The binder covers a largely helical surface of a BEN domain-containing protein from Allacma fusca, where hydrophobic side chains are bordered by lysines and an arginine. The binder is a helical miniprotein of 83 residues. All structures and binding effects described here are computed rather than measured, and they may be mistaken.

Target sequence: MTIFARNLFRRVFSSEDISGHSLTGRRSTSLQNHVPLPSVDPLKRDAVIEFCLKTHGYEISASSSKKFLRKRKSAKTSIIKSLSDYIREENSKLKAF

Starting binder sequence: SDEEARRVIRRFASAFVDFMRVFGEDAAEAALDFFREQPRVLVRRYEVDADFVLSEFERRGGERAREYGERFVAQLLRVAREQ

Modelled complex:
Amino acid sequence: MTIFARNLFRRVFSSEDISGHSLTGRRSTSLQNHVPLPSVDPLKRDAVIEFCLKTHGYEISASSSKKFLRKRKSAKTSIIKSLSDYIREENSKLKAF
Amino acid sequence: SDEEARRVIRRFASAFVDFMRVFGEDAAEAALDFFREQPRVLVRRYEVDADFVLSEFERRGGERAREYGERFVAQLLRVAREQ
């Protein structure tokens, strides 16, 4: 699932879209300057995350149990972490030039 | 099973129509990566149930979504040949 999420994100976000950006716009590391990086387009980001969740069976319905919602939240957190790591890796490569 | 495969098809059609509203035609190539990860039995099931696939796209997003579904079925046949 997280590998699929990275591949999907890479296909629909260019290097320009991610350069100088973070996934969520939150201050996360001491390696950044004192101004937090802006988030990528949140509509596009959320569409990638939701597509991955829905296609892997994590779509919310009226009958969704608490156990299901916890599993979904855990899956979503893993996707967000994987995409955040991807963006940091790609930004690191761009700065090395 | 037939019920599991239909559940997967409905789930995908709904997710794909919503995704395509944001990304347009770029979504088609991303969907192929999804099917390359699926078990071979599910890929063959989508081939056999092409009419069901098209009807689910149409039900979710109308005639325009059905047209995208036709392109998707064609791409699915190509993926099945590569397996």
């Amino acid at each position: 699932m997280t590998i699929f999420a990275r591949n999907l994100f890479r296909r629909v976000f260019s290097s320009e879209d991610i350069s100088g950006h973070s996934l969520t716009g939150r201050r996360s590391t001491s390696l950044q300057n004192h101004v937090p990086l802006p988030s990528v387009d949140p509509l596009k980001r959320d569409a990638v995350i939701e597509f991955c969740l829905k296609t892997h069976g994590y779509e919310i319905s009226a009958s969704s149990s608490k156990k299901f919602l916890r599993k979904r939240k855990s899956a979503k957190t893993s996707i967000i972490k994987s995409l955040s790591d991807y963006i940091r890796e790609e930004n690191s490569k761009l700065k090395a030039f | 099973s037939d019920e599991e495969a239909r559940r997967v098809i409905r789930r995908f059609a709904s997710a794909f129509v919503d995704f395509m509203r944001v990304f347009g035609e770029d979504a088609a190539e991303a969907a192929l990566d999804f099917f390359r990860e699926q078990p071979r039995v599910l890929v063959r099931r989508y081939e056999v149930d092409a009419d069901f696939v098209l009807s689910e796209f149409e039900r979710r997003g109308g005639e325009r979504a059905r047209e995208y579904g036709e392109r998707f079925v064609a791409q699915l046949l190509r993926v099945a040949r590569e397996q």

At the start, the binder's first helix lies along the target's Lys44, Ala47, Val48, Phe51 and Lys54, while its second helix meets the target's Phe4 and Arg11. Each variant is compared with the template, the best design up to that point, which is initially the starting sequence.

With valine in place of Ala15, in the first helix, the binder is predicted to bind much more weakly. The alanine rests against the target's Phe51 and Lys54, and the variant has no reliable placement on the target. A plausible reading is that the helices sit too close here to admit a branched side chain.

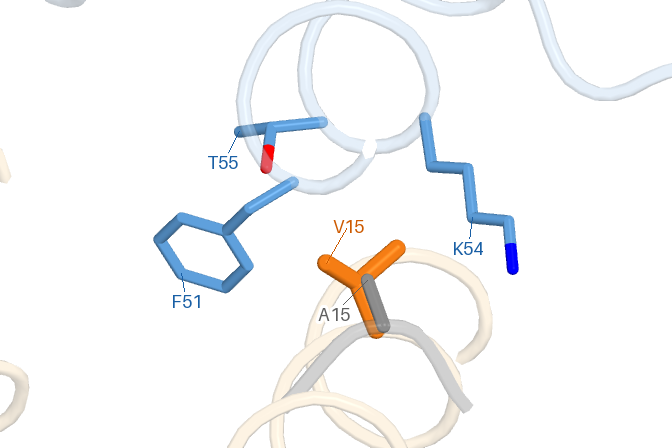
Valine in place of Ala15 near the target's Phe51, Lys54 and Thr55, with the old side chain gray, the new one orange and target residues blue. Each close-up shows one of several predicted models, with close polar atoms joined by dashes; the discussion ignores those that don't recur across predictions.

Methionine in place of Glu29, in the second helix, leaves predicted affinity essentially unchanged. Neither side chain makes a stable contact with the target, which may be why removing the charge matters little. The binder's Phe19 loses its contact with the target's Ala47, and the mutation is not kept.

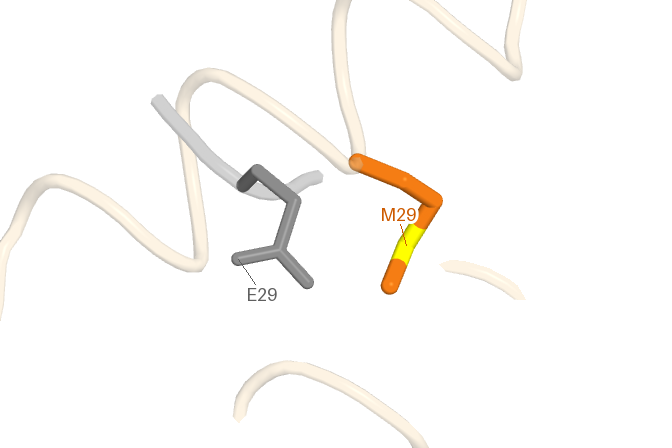
Methionine in place of Glu29, with the old binder laid onto the new pose and no target residue close enough to draw.

A variant with histidine in place of the binder's Arg11 underperforms in silico. This first-helix arginine lies against the target's Lys54, Thr55 and Gly57, whereas the histidine variant cannot be positioned with confidence. Histidine is shorter, stiffer and mostly uncharged, so it may be unable to follow the end of the target helix into the adjoining loop.

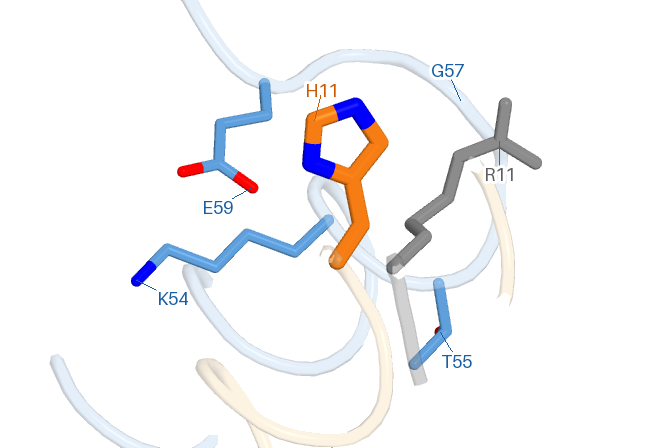
Histidine in place of the binder's Arg11, shown with the target's Lys54, Thr55, Gly57 and Glu59.

Predicted affinity decreases sharply with tyrosine in place of Phe23. In the template, this first-helix ring contacts the target's Val12, Lys44, Ala47 and Val48; the variant yields no dependable model of the complex. The only chemical difference is a hydroxyl group, which probably lacks either room or a hydrogen-bond partner in these mostly nonpolar surroundings.

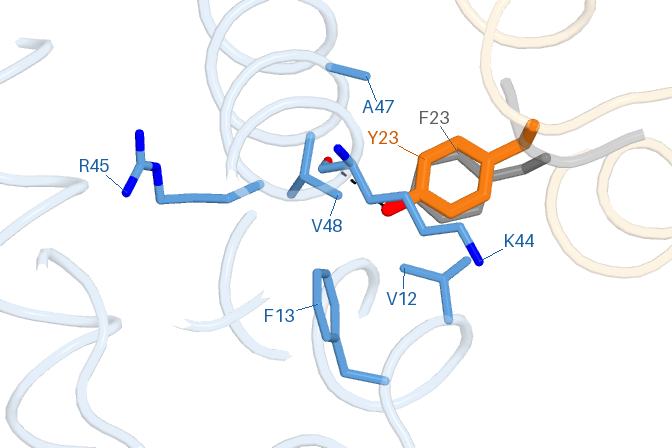
Tyrosine in place of Phe23 among the target's Val12, Phe13, Lys44, Arg45, Ala47 and Val48.

Tyrosine in place of Phe19, one helical turn earlier, is far inferior by the score. The phenylalanine occupies a hydrophobic pocket formed by the target's Leu8, Val12, Ala47, Val48 and Phe51. With tyrosine the binding arrangement becomes uncertain, consistent with the cost of burying a polar group where no side chain can bond to it.

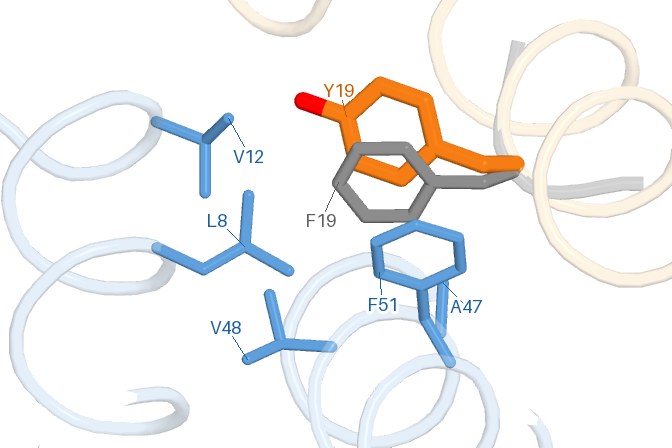
Tyrosine in place of Phe19, with the target's Leu8, Val12, Ala47, Val48 and Phe51.

Putting tyrosine in place of Ala30 is expected to hurt binding. The alanine, on the second helix, sits against the target's Arg11, and no trustworthy pose emerges for the variant. Although aromatic rings can stack well on arginine, this one may be too large for the available gap.

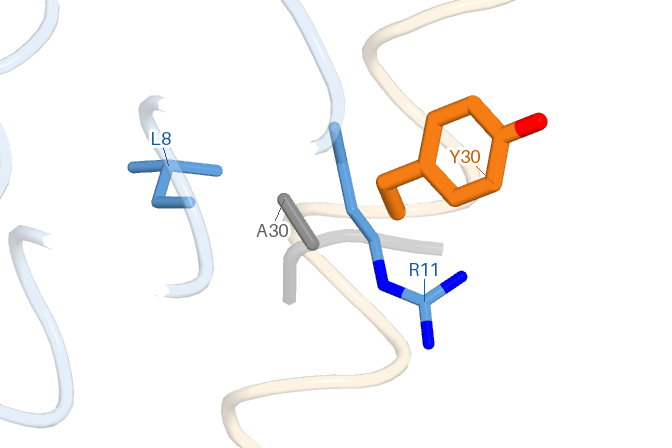
Tyrosine in place of Ala30 beside the target's Leu8 and Arg11.

With threonine in place of Phe19, predicted affinity decreases greatly. The position of the binder on the target is again unresolved. Threonine is small and polar, and would presumably leave much of the pocket between the target's Leu8, Val48 and Phe51 empty. As a residue branched near the backbone, it also suits a helix poorly.

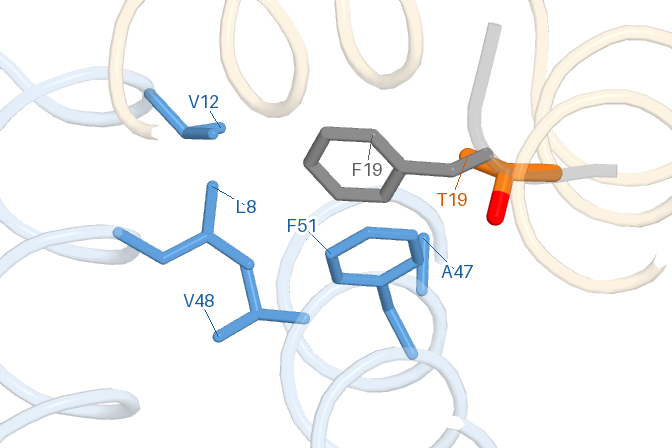
Threonine in place of Phe19, with the target's Leu8, Val12, Ala47, Val48 and Phe51.

The variant with alanine in place of Glu29 is predicted to bind more weakly. Neither residue touches the target consistently, so the contacts do not explain the result. Loss of the negative charge alone is an unlikely cause, since methionine was tolerated here.

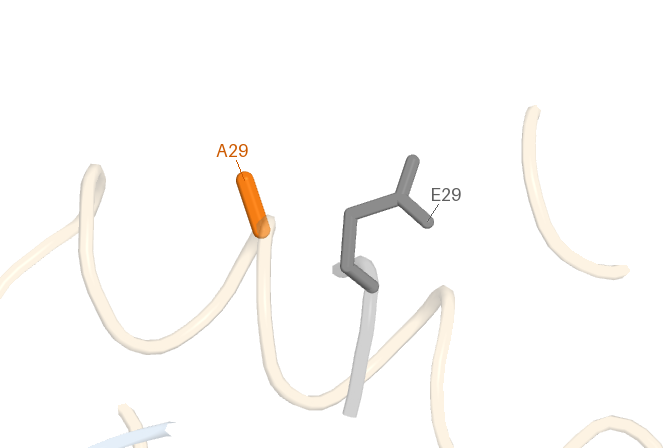
Alanine in place of Glu29, with the old binder laid onto the new pose and no target residue near enough to show.

Serine in place of Phe34, in the second helix, outperforms the template in silico. The serine still contacts the target's Phe4, as the ring did. Elsewhere, the binder's Asp18 comes close to the target's Glu59, a pairing of like charges that would not normally be favorable. The contacts offer no clear reason for the gain, although a smaller residue may relieve crowding. This variant becomes the template.

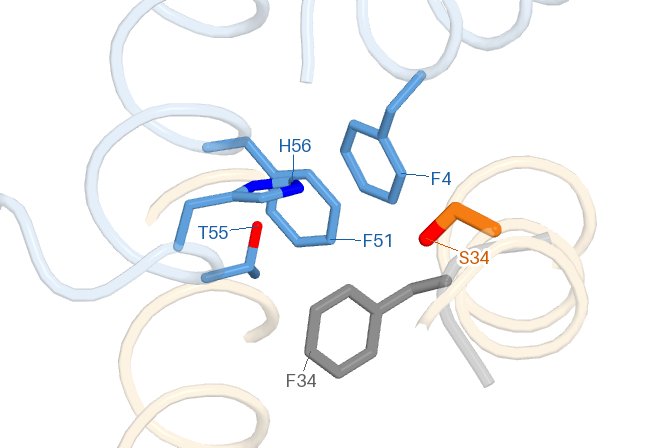
Serine in place of Phe34, shown with the target's Phe4, Phe51, Thr55 and His56.

On the Ser34 template, phenylalanine in place of Gln38 is inferior by the score. This third-helix position exchanges a contact with the target's Phe4 for one with Thr55. The binder's Phe35 picks up Phe4, and its Asp18 is no longer near the target's Glu59. None of these changes is obviously harmful, which leaves the decline unexplained. Gln38 stays in the template.

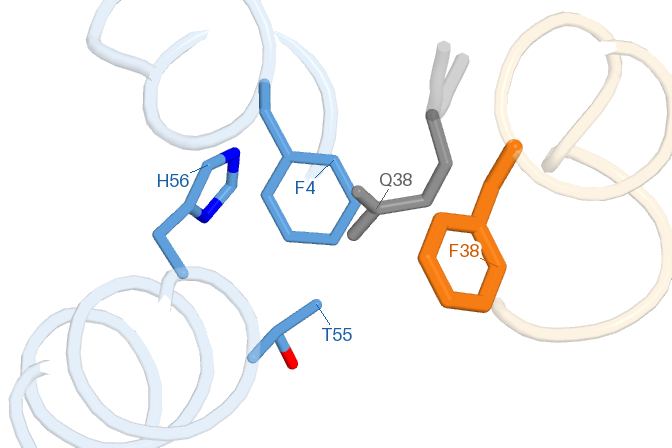
Phenylalanine in place of Gln38 near the target's Phe4, Thr55 and His56.

Predicted affinity increases with leucine in place of Phe23. The leucine keeps the contacts with the target's Lys44 and Ala47, gives up Val12 and Val48, and adds Leu43. The binder's Phe16 and Phe35 gain contacts with the target's Phe51 and Phe4, respectively, while its Val22 leaves Ala47 and its Ser34 leaves Phe4. A more compact hydrophobic side chain may let the helices settle better against the target. Leu23 joins Ser34 in the template.

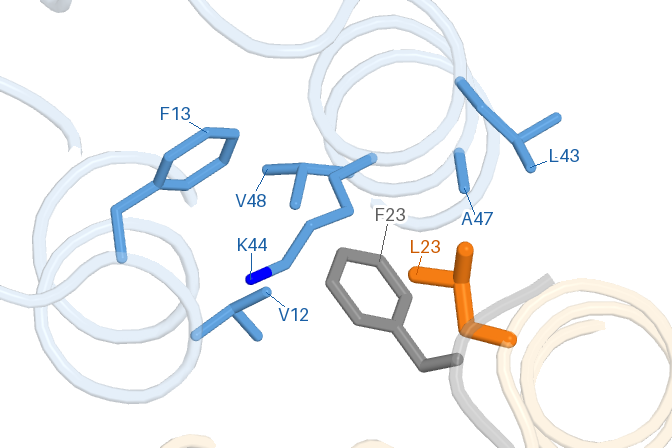
Leucine in place of Phe23 among the target's Val12, Phe13, Leu43, Lys44, Ala47 and Val48.

Arginine in place of Asp18, in the first helix, is expected to hurt. The aspartate forms a salt bridge with the target's Lys54, despite lying near Glu59. Arginine removes that bridge and sets a positive charge next to the lysine, suggesting that Lys54 is the more important neighbor. The binder's Phe35 gains a contact with the target's Thr55, while its Leu23 loses Leu43.

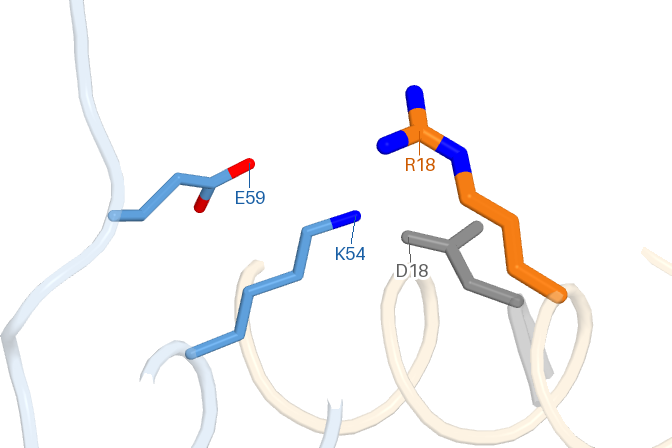
Arginine in place of Asp18, with the target's Lys54 and Glu59.

With methionine in place of Phe19, the binder is predicted to bind more weakly. The ring reaches the target's Leu8, Ala47, Val48 and Phe51, but methionine retains only Phe51. The binder shifts, making a few new contacts while losing the salt bridge from its Asp18 to the target's Lys54 and the contact of its Arg11 with Gly57. Taken with the tyrosine and threonine variants, this suggests that the pocket selects for both the shape and the nonpolar character of phenylalanine.

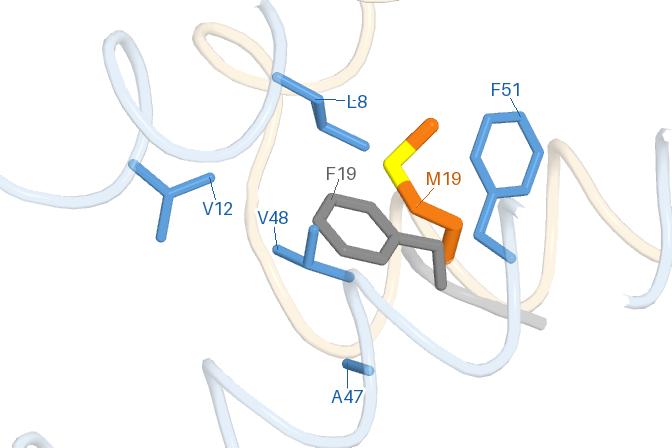
Methionine in place of Phe19, with the target's Leu8, Val12, Ala47, Val48 and Phe51.

Alanine in place of Leu23 underperforms in silico. Where leucine fits against the target's Leu43, Lys44 and Ala47, alanine only grazes the latter two. The binder's Val22 and Ala27 gain contacts with the target's Ala47 and Val12, but its Arg11 loses Gly57 and its Phe16 loses Phe51. Position 23 appears to need intermediate bulk, since leucine fares better than alanine and both aromatic residues.

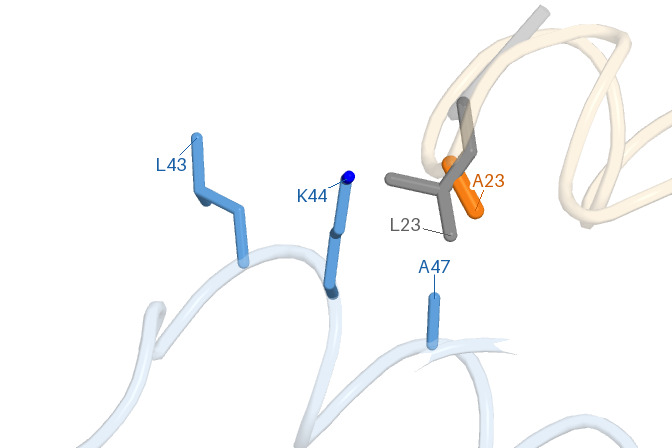
Alanine in place of Leu23 beside the target's Leu43, Lys44 and Ala47.

Aspartate in place of Ser34 is predicted to bind far more weakly. In the current template the serine touches the target's Leu8; the aspartate instead forms a salt bridge with the target's Arg11. The binder's Ala30 loses its contact with that arginine, its Phe16 loses Phe51 and its Leu23 loses Leu43, although its Val22 gains Ala47. The ion pair may be too little to offset the disturbed packing and the cost of stripping water from a carboxylate.

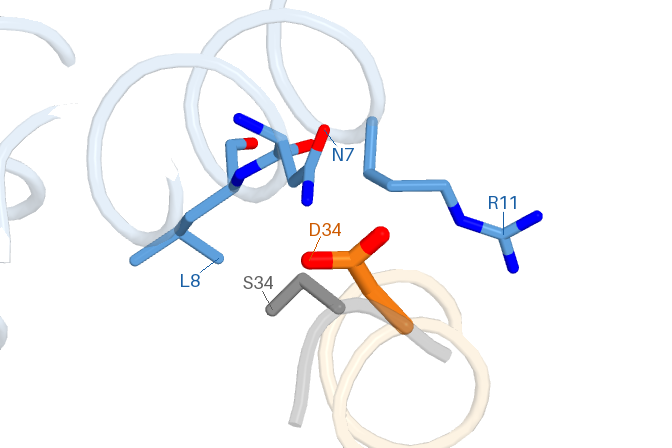
Aspartate in place of Ser34, shown with the target's Asn7, Leu8 and Arg11.

Predicted affinity decreases with phenylalanine in place of Val22, in the first helix. The valine contacts the target's Leu43, and the ring reaches both Leu43 and Ala47. However, the neighboring binder residue Leu23 loses its own contact with Leu43, so the larger side chain may simply compete for surface that is already covered.

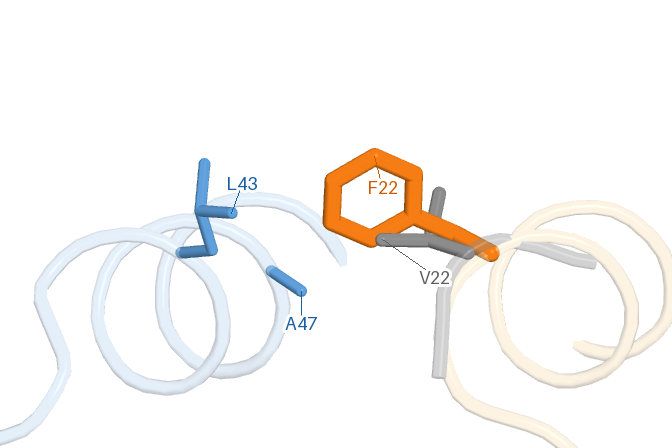
Phenylalanine in place of Val22 beside the target's Leu43 and Ala47.

On the template carrying Leu23 and Ser34, phenylalanine in place of Gln38 is far superior by the score. The glutamine here only brushes the target's His56, whereas the ring lies against both Phe4 and Thr55. The binder's Phe12 also gains a contact with the target's Phe4, suggesting that an aromatic cluster closes around it. The same mutation was unfavorable when position 23 held phenylalanine, so Leu23 may seat the binder in a way that lets the ring reach both partners. The mutation is kept.

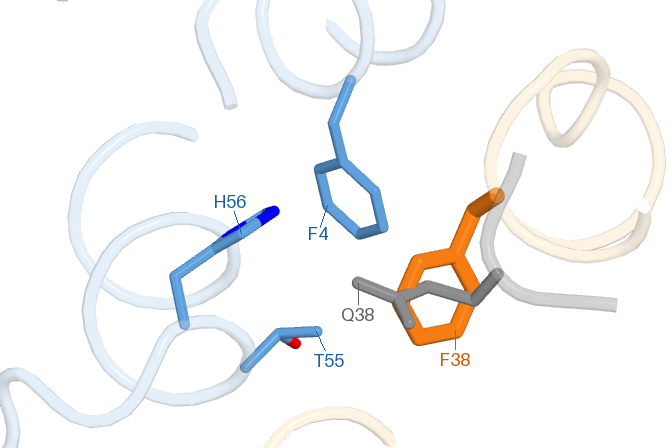
Phenylalanine in place of Gln38 on the Leu23 template, near the target's Phe4, Thr55 and His56.

This variant is the best design overall, with leucine in place of Phe23, serine in place of Phe34 and phenylalanine in place of Gln38. It is predicted to bind much more tightly than the starting design, and its interface is modelled with confidence.

Final binder sequence: SDEEARRVIRRFASAFVDFMRVLGEDAAEAALDSFREFPRVLVRRYEVDADFVLSEFERRGGERAREYGERFVAQLLRVAREQ

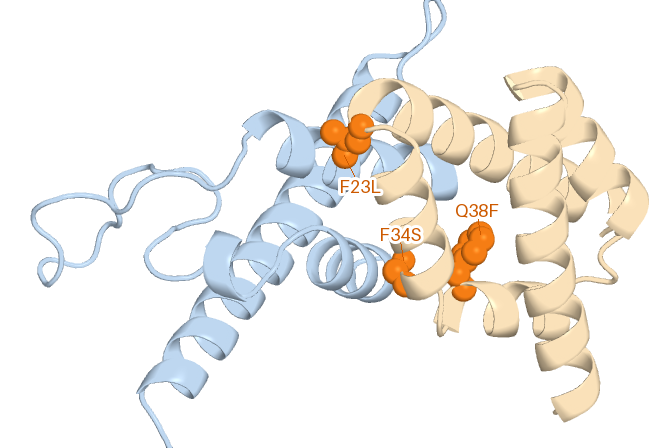
The final complex, with the target pale blue, the binder pale orange and the side chains that differ from the start as orange spheres.

Against this target, the predictions favor a hydrophobic core built on the binder's Phe19, set among the target's Leu8, Ala47, Val48 and Phe51. At one end, the medium-sized aliphatic residues Val22 and Leu23 cover the target's Leu43, with Leu23 also reaching Lys44 and Ala47. At the other, the binder's Phe12, Phe35 and Phe38 gather around the target's Phe4, and its Phe16 adds packing on Phe51. Of these four rings only Phe38 was tested, and it is favored only alongside Leu23. Small, uncharged residues are preferred at binder positions 15, 30 and 34. Along the edge, the predictions favor an acidic residue at 18, facing the target's Lys54, and arginine at 11, reaching the target's Thr55 and Gly57.

The predictions argue against tyrosine at binder positions 19 and 23, smaller or more flexible replacements at 19, alanine at 23 or 29, added bulk at 15, 22 and 30, and a positive charge at 18. They also disfavor aspartate at 34, where a new salt bridge comes at the expense of the surrounding packing.